Side-chain changes in a nanobody directed at a cupin type-2 protein

The target, a cupin type-2 domain-containing protein from a Deltaproteobacteria bacterium: MQSWIKWDQIEWEIVNENISRKVVIREKIMMVMYKFKPNVVWPEEKHEAEQGGYIIDGKIILRLPDEKKEVLLSKGDGYLIGSNMSHSWETLDEDVIFIDIFSPPRKELIKNKFAPYAKNRS

The starting nanobody: QVQLVESGGGLVQAGGSLRLSCAASGSIFSPFFMGWYRQAPGKQRDFLAVIDILGDADYADSVKGRFTISRDNAKNTAYLQMNSLKVEDTAVYYCAADASLFDDELYWGQGTQVTVSS

Modelled complex:
């Protein structure tokens, strides 16, 4: 298993009409490159995994309800969201490319295709 | 994409043990899930076990307690330890791994024959 990523060699997965992603995973870290269209809202969520982010291109509004904060982030900016802290994003009038990093990896983002005999225990 | 190569199959006496290996190659990332199925002649392919990259495993009730799945993420290899083998465990054993996040398909190995003699 190689230790480097050439993102251009990974195909985009279409999440929905507005969102595409590329995912790479190791034992303790998951990296996701996202591409969002303009005027997209990622609804409020929280999860056990800590989440780091970095804006490659474009701008987002990050909302942190537990802190009552709303922050505009642009190219070169980032975030570091603690375990179980609520957060949401919104894109403005341009496309956005950014990377999320999760630790531990978020199992719920990965479809378990080994049904029907496997039970979801986690 | 991911290529899966099984090994470790063969002939074994009832009550014996066998360890299957499945090496994954041809990808720049590790499959999140790796697992095992088997298919006896004239029957459908049956799920046996699955393990995720974190080491969490699930088993079919029919093999729980006798079979153990494990993986070595550094080698991109999954293992199936099969103990207390019975004649009815005779089948072709297939390794499987998730293909990608944007399709619903699994990658499959070519299978390895396990034959349990009385």
């Amino acid at each position: 298993m190689q230790s480097w990523i050439k993102w251009d060699q990974i195909e985009w997965e279409i999440v929905n009409e507005n969102i595409s992603r590329k995912v790479v995973i190791r034992e303790k870290i998951m990296m996701v490159m996202y591409k969002f269209k303009p005027n997209v809202v990622w609804p409020e969520e929280k999860h056990e995994a800590e989440q780091g982010g970095y804006i490659i291109d474009g701008k987002i509004i990050l909302r942190l309800p537990d802190e009552k904060k709303e922050v505009l982030l642009s190219k070169g900016d980032g975030y570091l969201i603690g375990s179980n802290m609520s957060h949401s994003w919104e894109t403005l009038d341009e496309d956005v490319i950014f990377i999320d990093i999760f630790s531990p990896p978020r199992k719920e983002l990965i479809k378990n295709k080994f049904a029907p005999y496997a039970k979801n225990r986690s | 994409q991911v290529q899966l190569v099984e090994s470790g199959g063969g002939l074994v006496q009832a009550g014996g043990s066998l360890r299957l290996s499945c090496a994954a190659s041809g990808s720049i990332f590790s499959p999140f899930f790796m697992g095992w199925y088997r298919q006896a002649p004239g029957k459908q392919r049956d799920f046996l076990a699955v393990i995720d990259i974190l080491g969490d495993a699930d088993y079919a009730d029919s093999v729980k307690g006798r079979f153990t799945i494990s993986r070595d993420n550094a080698k991109n290899t999954a293992y199936l330890q099969m103990n207390s083998l019975k004649v009815e465990d005779t089948a072709v054993y297939y390794c499987a791994a998730d293909a990608s996040l944007f399709d619903d398909e699994l990658y499959w190995g070519q299978g390895t024959q396990v034959t349990v003699s009385s």

The site spans the target's N-terminal region, the stretch from Val23 to Glu27, and a lysine-rich segment running from Pro105 to Phe114. The nanobody meets it with all three CDR loops and a few framework residues. Every structure here is computed, and every statement about binding is inferred from those structures, with nothing measured.

Residues are numbered sequentially along each chain, not by an antibody scheme. Changed residues always belong to the binder. Each design is made from and compared with the parent, the best design up to that point.

(1) Isoleucine takes the place of Phe32, a CDR1 residue that rests against target Ile25, Lys107 and Ile110. Predicted affinity is lower, and the change is dropped. The complex cannot be modelled with confidence. Isoleucine is also hydrophobic, so the likely loss is the ring's reach and flat shape.

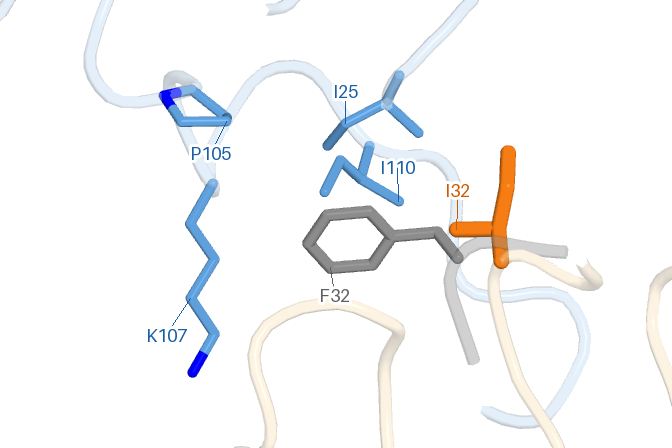
Isoleucine in place of Phe32 near target Ile25, Lys107 and Ile110, with the old side chain gray, the new one orange and target residues blue. Each close-up shows one of several predicted models, with close polar atoms joined by dashes; the text follows the consensus of the predictions, so the two can differ.

(2) This design has methionine in place of Phe29, which lies on target Val24 from CDR1. Predicted affinity is about the same, and the parent stays. Methionine keeps the contact, suggesting that a flexible nonpolar chain serves here as well as a ring.

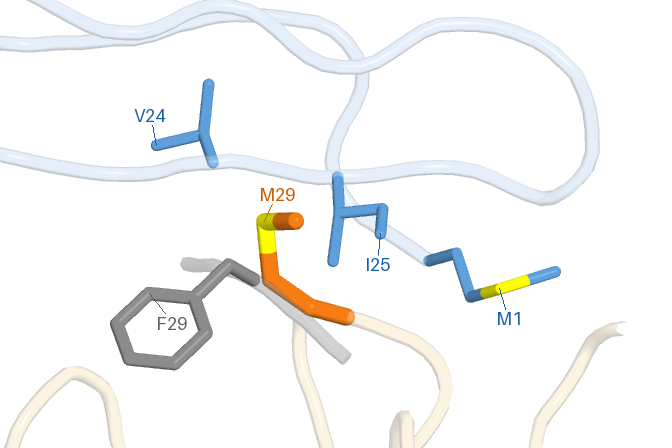
Methionine in place of Phe29, with target Met1, Val24 and Ile25.

(3) In CDR3, lysine replaces Asp98, which sits against target Lys113. The result is lower predicted affinity, so aspartate stays. No reliable binding geometry emerges, plausibly because a positive charge now faces the target's lysines.

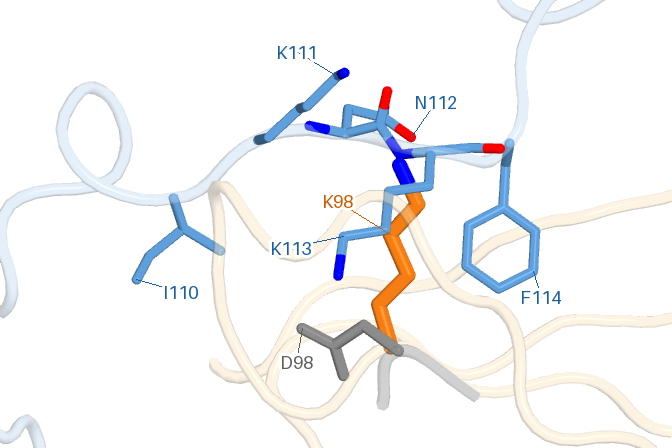
Lysine in place of Asp98, overlaid on the parent's pose near target Lys111 and Lys113.

(4) Leucine replaces Val50 in CDR2, and tyrosines replace Leu101 and Leu106 in CDR3. Val50 touches target Phe114, Leu101 touches Val23 and Ile110, and Leu106 touches Lys113 and Phe114. Predicted affinity is lower, and none is kept. The binder's placement becomes uncertain. All three side chains grow and may crowd existing contacts, though their effects cannot be separated.

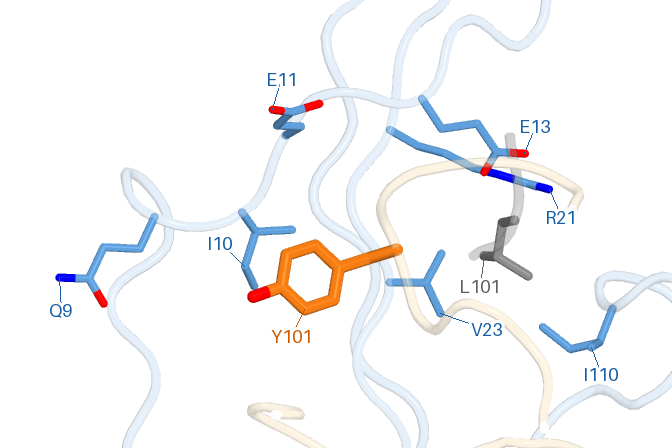
Tyrosine in place of Leu101, overlaid on the parent's pose near target Glu13, Val23 and Ile110.

(5) Tyrosines go in place of Ser30 and Gly35 in CDR1, and lysine in place of Ala97 in CDR3. Ser30 grazes target Met1 and Ile25, while the other two brush Phe114. The design has lower predicted affinity and is set aside. Its structure is too uncertain to read, but these small residues may have little room to grow.

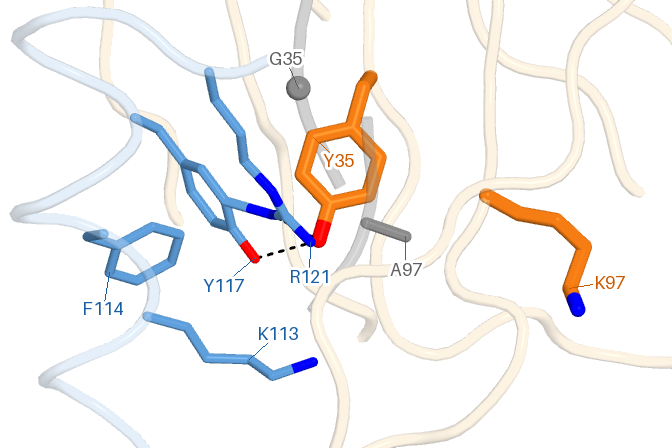
Tyrosine in place of Gly35 and lysine in place of Ala97, with target Lys113, Phe114 and Tyr117.

(6) Leucine replaces Phe33 and asparagine replaces Gly35 in CDR1, while threonine replaces Phe102 in CDR3. Phe33 lies against target Ile110, Asn112 and Phe114, Gly35 skims Phe114, and Phe102 meets Glu11 and Glu13. Predicted affinity comes out lower, leaving the parent in place. No dependable pose is found. Crowding at position 35 is one possibility, but no change is isolated.

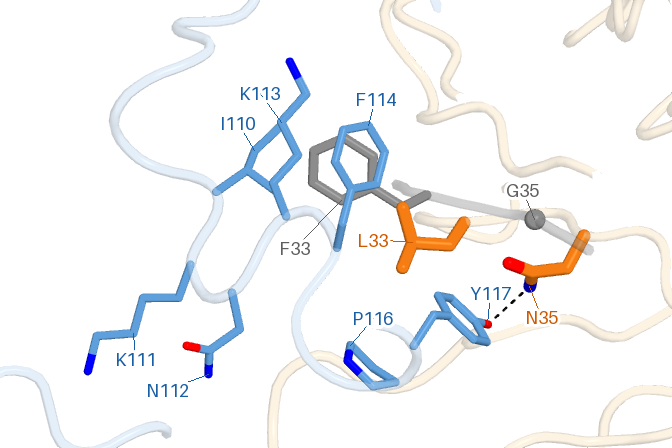
Leucine in place of Phe33 and asparagine in place of Gly35, with target Ile110, Asn112 and Phe114.

(7) Glutamine replaces Leu54 and serine replaces Asp56 in CDR2, with glycine in place of Ala96 in CDR3. Leu54 contacts target Pro105 and Lys107, Asp56 forms a salt bridge with Lys107, and Ala96 contacts Phe114. Predicted affinity is essentially unchanged, and the parent is retained. All three new residues make only glancing contact, while binder Phe33 gains target Lys111. The Asp56 salt bridge appears dispensable, perhaps because binder Asp52 pairs with the same lysine.

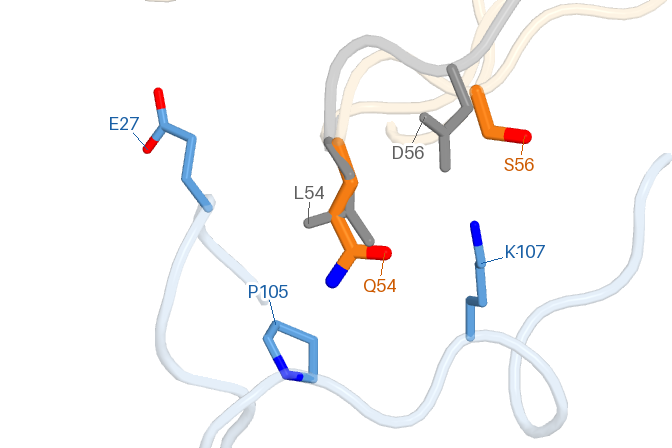
Glutamine in place of Leu54 and serine in place of Asp56, with target Glu27, Pro105 and Lys107.

(8) Arginine alone replaces Ser30, the CDR1 residue lightly touching target Met1 and Ile25. Predicted affinity is lower, and serine stays. The model settles on no convincing complex. Together with the tyrosine of design 5, this suggests that a large side chain fits poorly here.

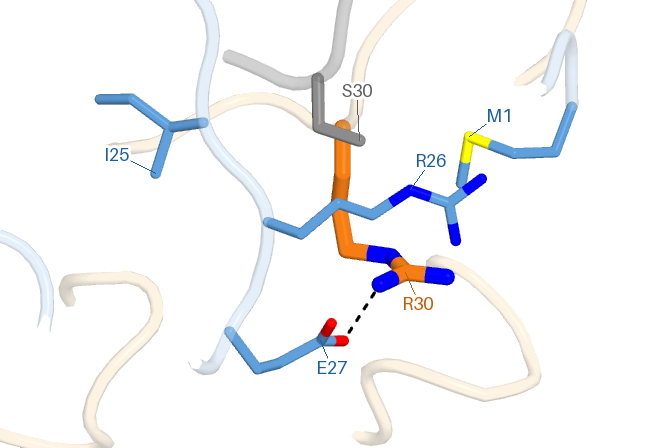
Arginine in place of Ser30, with target Met1, Ile25, Arg26 and Glu27.

(9) Proline takes the place of Ile28, a CDR1 residue resting on target Gln2. Predicted affinity holds about level, so the change is not adopted. Proline keeps that contact and adds a hydrogen bond between the backbones. Binder Phe29 gains target Ile5, and binder Asn73 and Ala74 gain Met1, but packing on target Arg26 and Glu27 is lost. The gains and losses probably cancel.

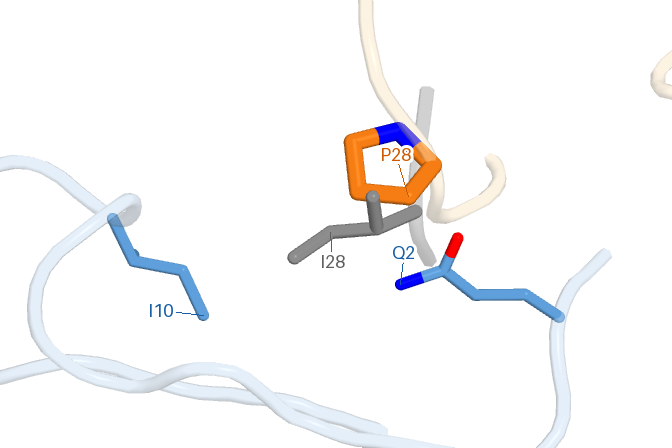
Proline in place of Ile28, with target Gln2 and Ile10.

(10) Tyrosine replaces Leu54, the CDR2 contact with target Pro105 and Lys107. This gives lower predicted affinity and is discarded. The binding mode is unresolved. Since glutamine was tolerated in design 7, the rigid ring's bulk is a likelier cause than polarity.

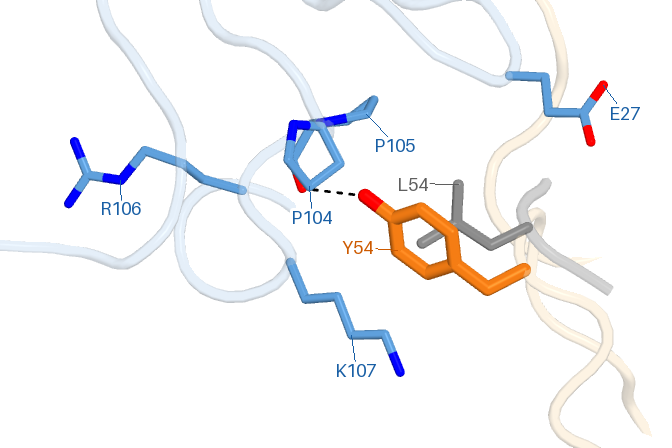
Tyrosine in place of Leu54, with target Glu27, Pro105 and Lys107.

(11) Methionine replaces Ile28, tryptophan Phe32, valine Phe33 and phenylalanine Asp56. The old CDR1 residues touch target Gln2, Ile25 and several residues from Lys107 to Phe114, while Asp56 pairs with Lys107. Predicted affinity is lower, and all four changes are dropped. The complex is poorly defined. Tryptophan may overfill the space at position 32, but any of the changes could contribute.

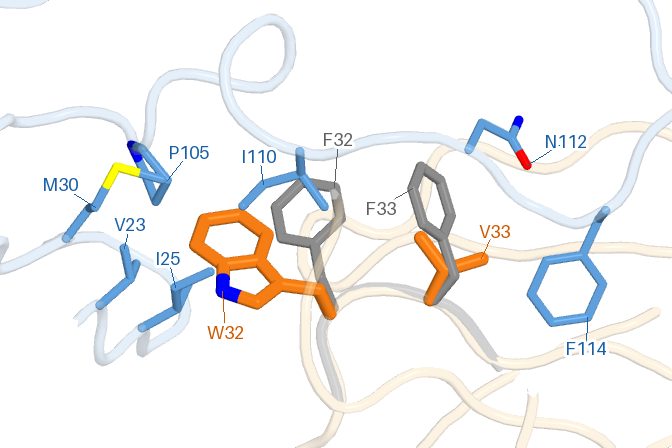
Tryptophan in place of Phe32 and valine in place of Phe33, overlaid on the parent's pose near target Ile25, Ile110 and Phe114.

(12) Threonine replaces Ile28, asparagine Phe33 and glutamate Asp52. Ile28 touches target Gln2, Phe33 touches Ile110, Asn112 and Phe114, and Asp52 forms a salt bridge from CDR2 to Lys107. With predicted affinity lower, the parent stands. No trustworthy pose results. Glutamate keeps the charge but may overshoot the lysine, although the other changes could equally be responsible.

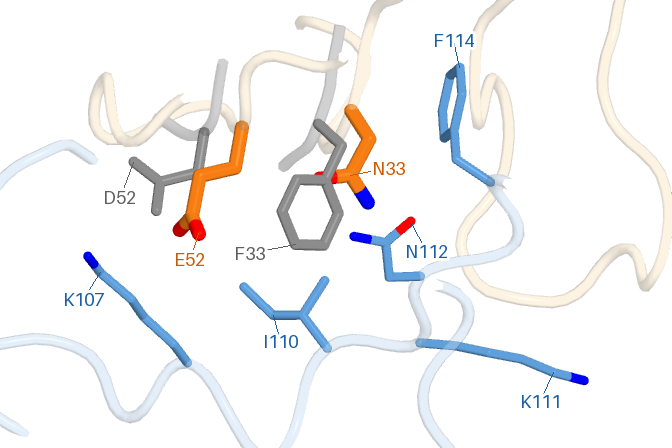
Asparagine in place of Phe33 and glutamate in place of Asp52, with target Lys107, Ile110 and Phe114.

(13) Tryptophan goes in place of Met34, a CDR1 residue in marginal contact with target Phe114. Predicted affinity is lower, and methionine remains. The interface cannot be placed reliably. This position usually points into a nanobody's core, so the large ring may distort the loop.

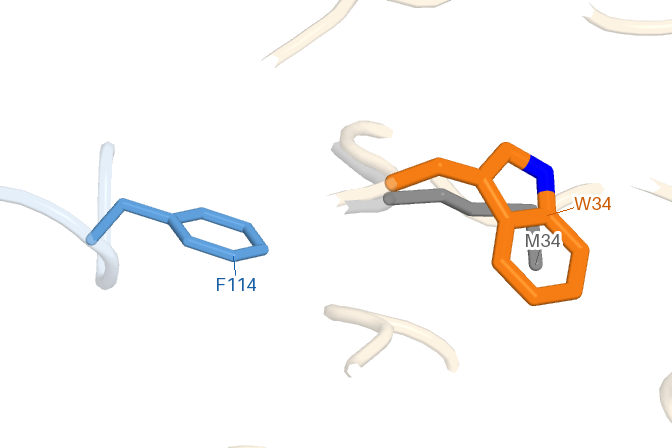
Tryptophan in place of Met34, with target Phe114.

(14) Isoleucine replaces Pro31 in CDR1, while serine replaces Phe102 and threonine replaces Asp103 in CDR3. Pro31 has no consistent target contact, Phe102 lies on target Glu11 and Glu13, and Asp103 holds Lys113 by a salt bridge and a backbone hydrogen bond. Predicted affinity is higher, and this design becomes the parent. Ile31 makes no lasting contact, Ser102 keeps Glu13, and Thr103 keeps only the hydrogen bond. Contacts do not explain the gain. A small polar residue may suit the acidic patch, or removing proline may relax CDR1.

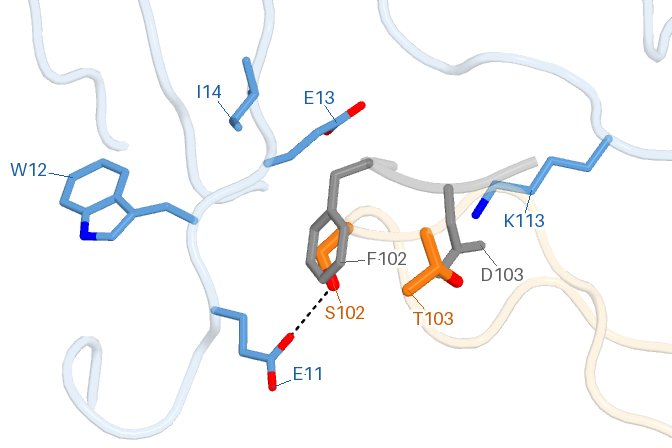
Serine in place of Phe102 and threonine in place of Asp103, with target Glu11, Glu13 and Lys113.

(15) Tyrosine replaces Phe32, valine Phe33 and glycine Asp98. The two rings cover target Ile25, Lys107, Ile110, Asn112 and Phe114, and in this parent Asp98 forms a salt bridge with Lys113. Predicted affinity is much lower, and the changes are abandoned. No credible complex is obtained. Positions 32 and 98 were each sensitive alone, so altering both may compound the loss.

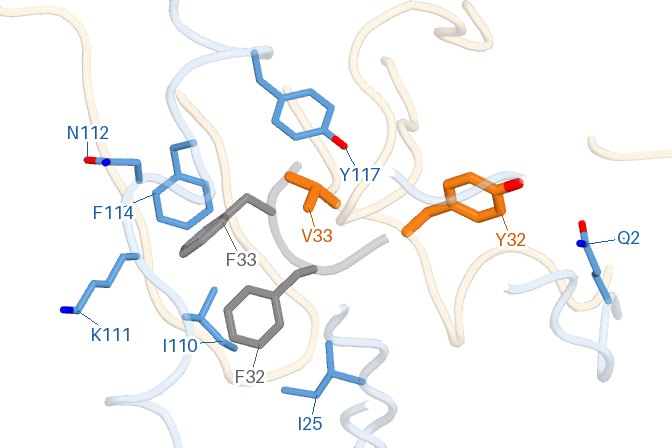
Tyrosine in place of Phe32 and valine in place of Phe33, with target Ile25, Ile110 and Phe114.

(16) Glutamine replaces Phe33 in CDR1, and in CDR2 valine replaces Leu54, proline Ala57 and threonine Asp58. Phe33 touches target Ile110, Asn112 and Phe114, and Leu54 touches Pro105. Ala57 has no regular partner, while Asp58 lies against and hydrogen-bonds to target Tyr117. Predicted affinity is much higher, making this the new parent.

Gln33 retains only Phe114, Val54 meets Glu27 and Lys107, and neither Pro57 nor Thr58 holds a steady contact. CDR1 also shifts: Ile28 trades packing on target Gln2 for a backbone hydrogen bond and contact with Met1, Phe29 moves from target Val24 to Lys6, and Phe32 leaves Lys107. The binder may be seating better overall, but no single change can be credited.

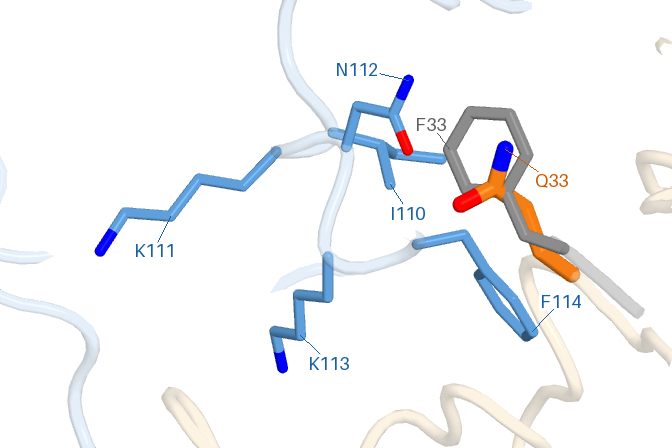
Glutamine in place of Phe33, with target Ile110, Asn112 and Phe114.

(17) Aspartate takes the place of Ser100, a CDR3 residue that now grazes target Ile10 and Val23. Predicted affinity is higher, and the change is carried forward. Asp100 and binder Glu105 each gain a backbone hydrogen bond to target Lys113. Extra negative charge plausibly helps the loop settle around this lysine, although no new salt bridge appears.

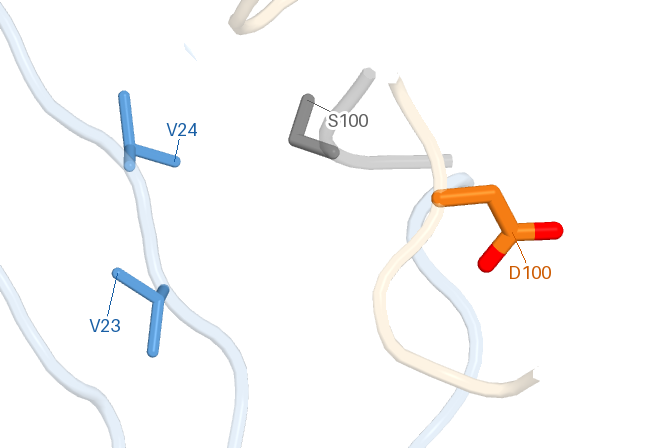
Aspartate in place of Ser100, with target Val23 and Val24.

Design 17 is the best overall, with a confidently modelled interface and much higher predicted affinity than the start. It carries Ile31, Gln33, Val54, Pro57, Thr58, Asp100, Ser102 and Thr103.

Its sequence: QVQLVESGGGLVQAGGSLRLSCAASGSIFSIFQMGWYRQAPGKQRDFLAVIDIVGDPTYADSVKGRFTISRDNAKNTAYLQMNSLKVEDTAVYYCAADADLSTDELYWGQGTQVTVSS

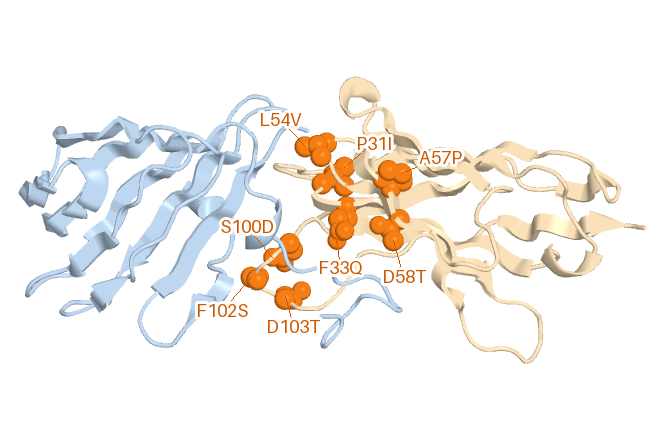
The whole final complex, with the target pale blue, the binder pale orange and side chains that differ from the start as orange spheres.

The predictions favor an acidic CDR3 facing the target's lysines. Binder Asp98 pairs with Lys113, backbone hydrogen bonds involving positions 100, 103 and 105 support it, and Asp104 pairs with Lys111. From CDR2, Asp52 and Asp56 meet target Lys107, though the Asp56 bridge seems optional.

They also favor phenylalanine at binder position 32, against target Val23, Ile25 and Ile110, and keeping binder Tyr37, Phe47, Val50 and Leu106 around target Phe114. Position 33 need not be aromatic, but glutamine is the only replacement found in an improved design. Binder positions 28 and 29, along the target's N-terminal region, tolerate proline and methionine respectively. A small residue at 30, a compact one at 54 and small polar ones at 102 and 103 fit the best model.

The changes to avoid, by these predictions, are positive charge at 98, replacement of Phe32, and bulky side chains at 30, 34 and 54. Enlarging Gly35 also looks unfavorable, though it is tried only alongside other changes.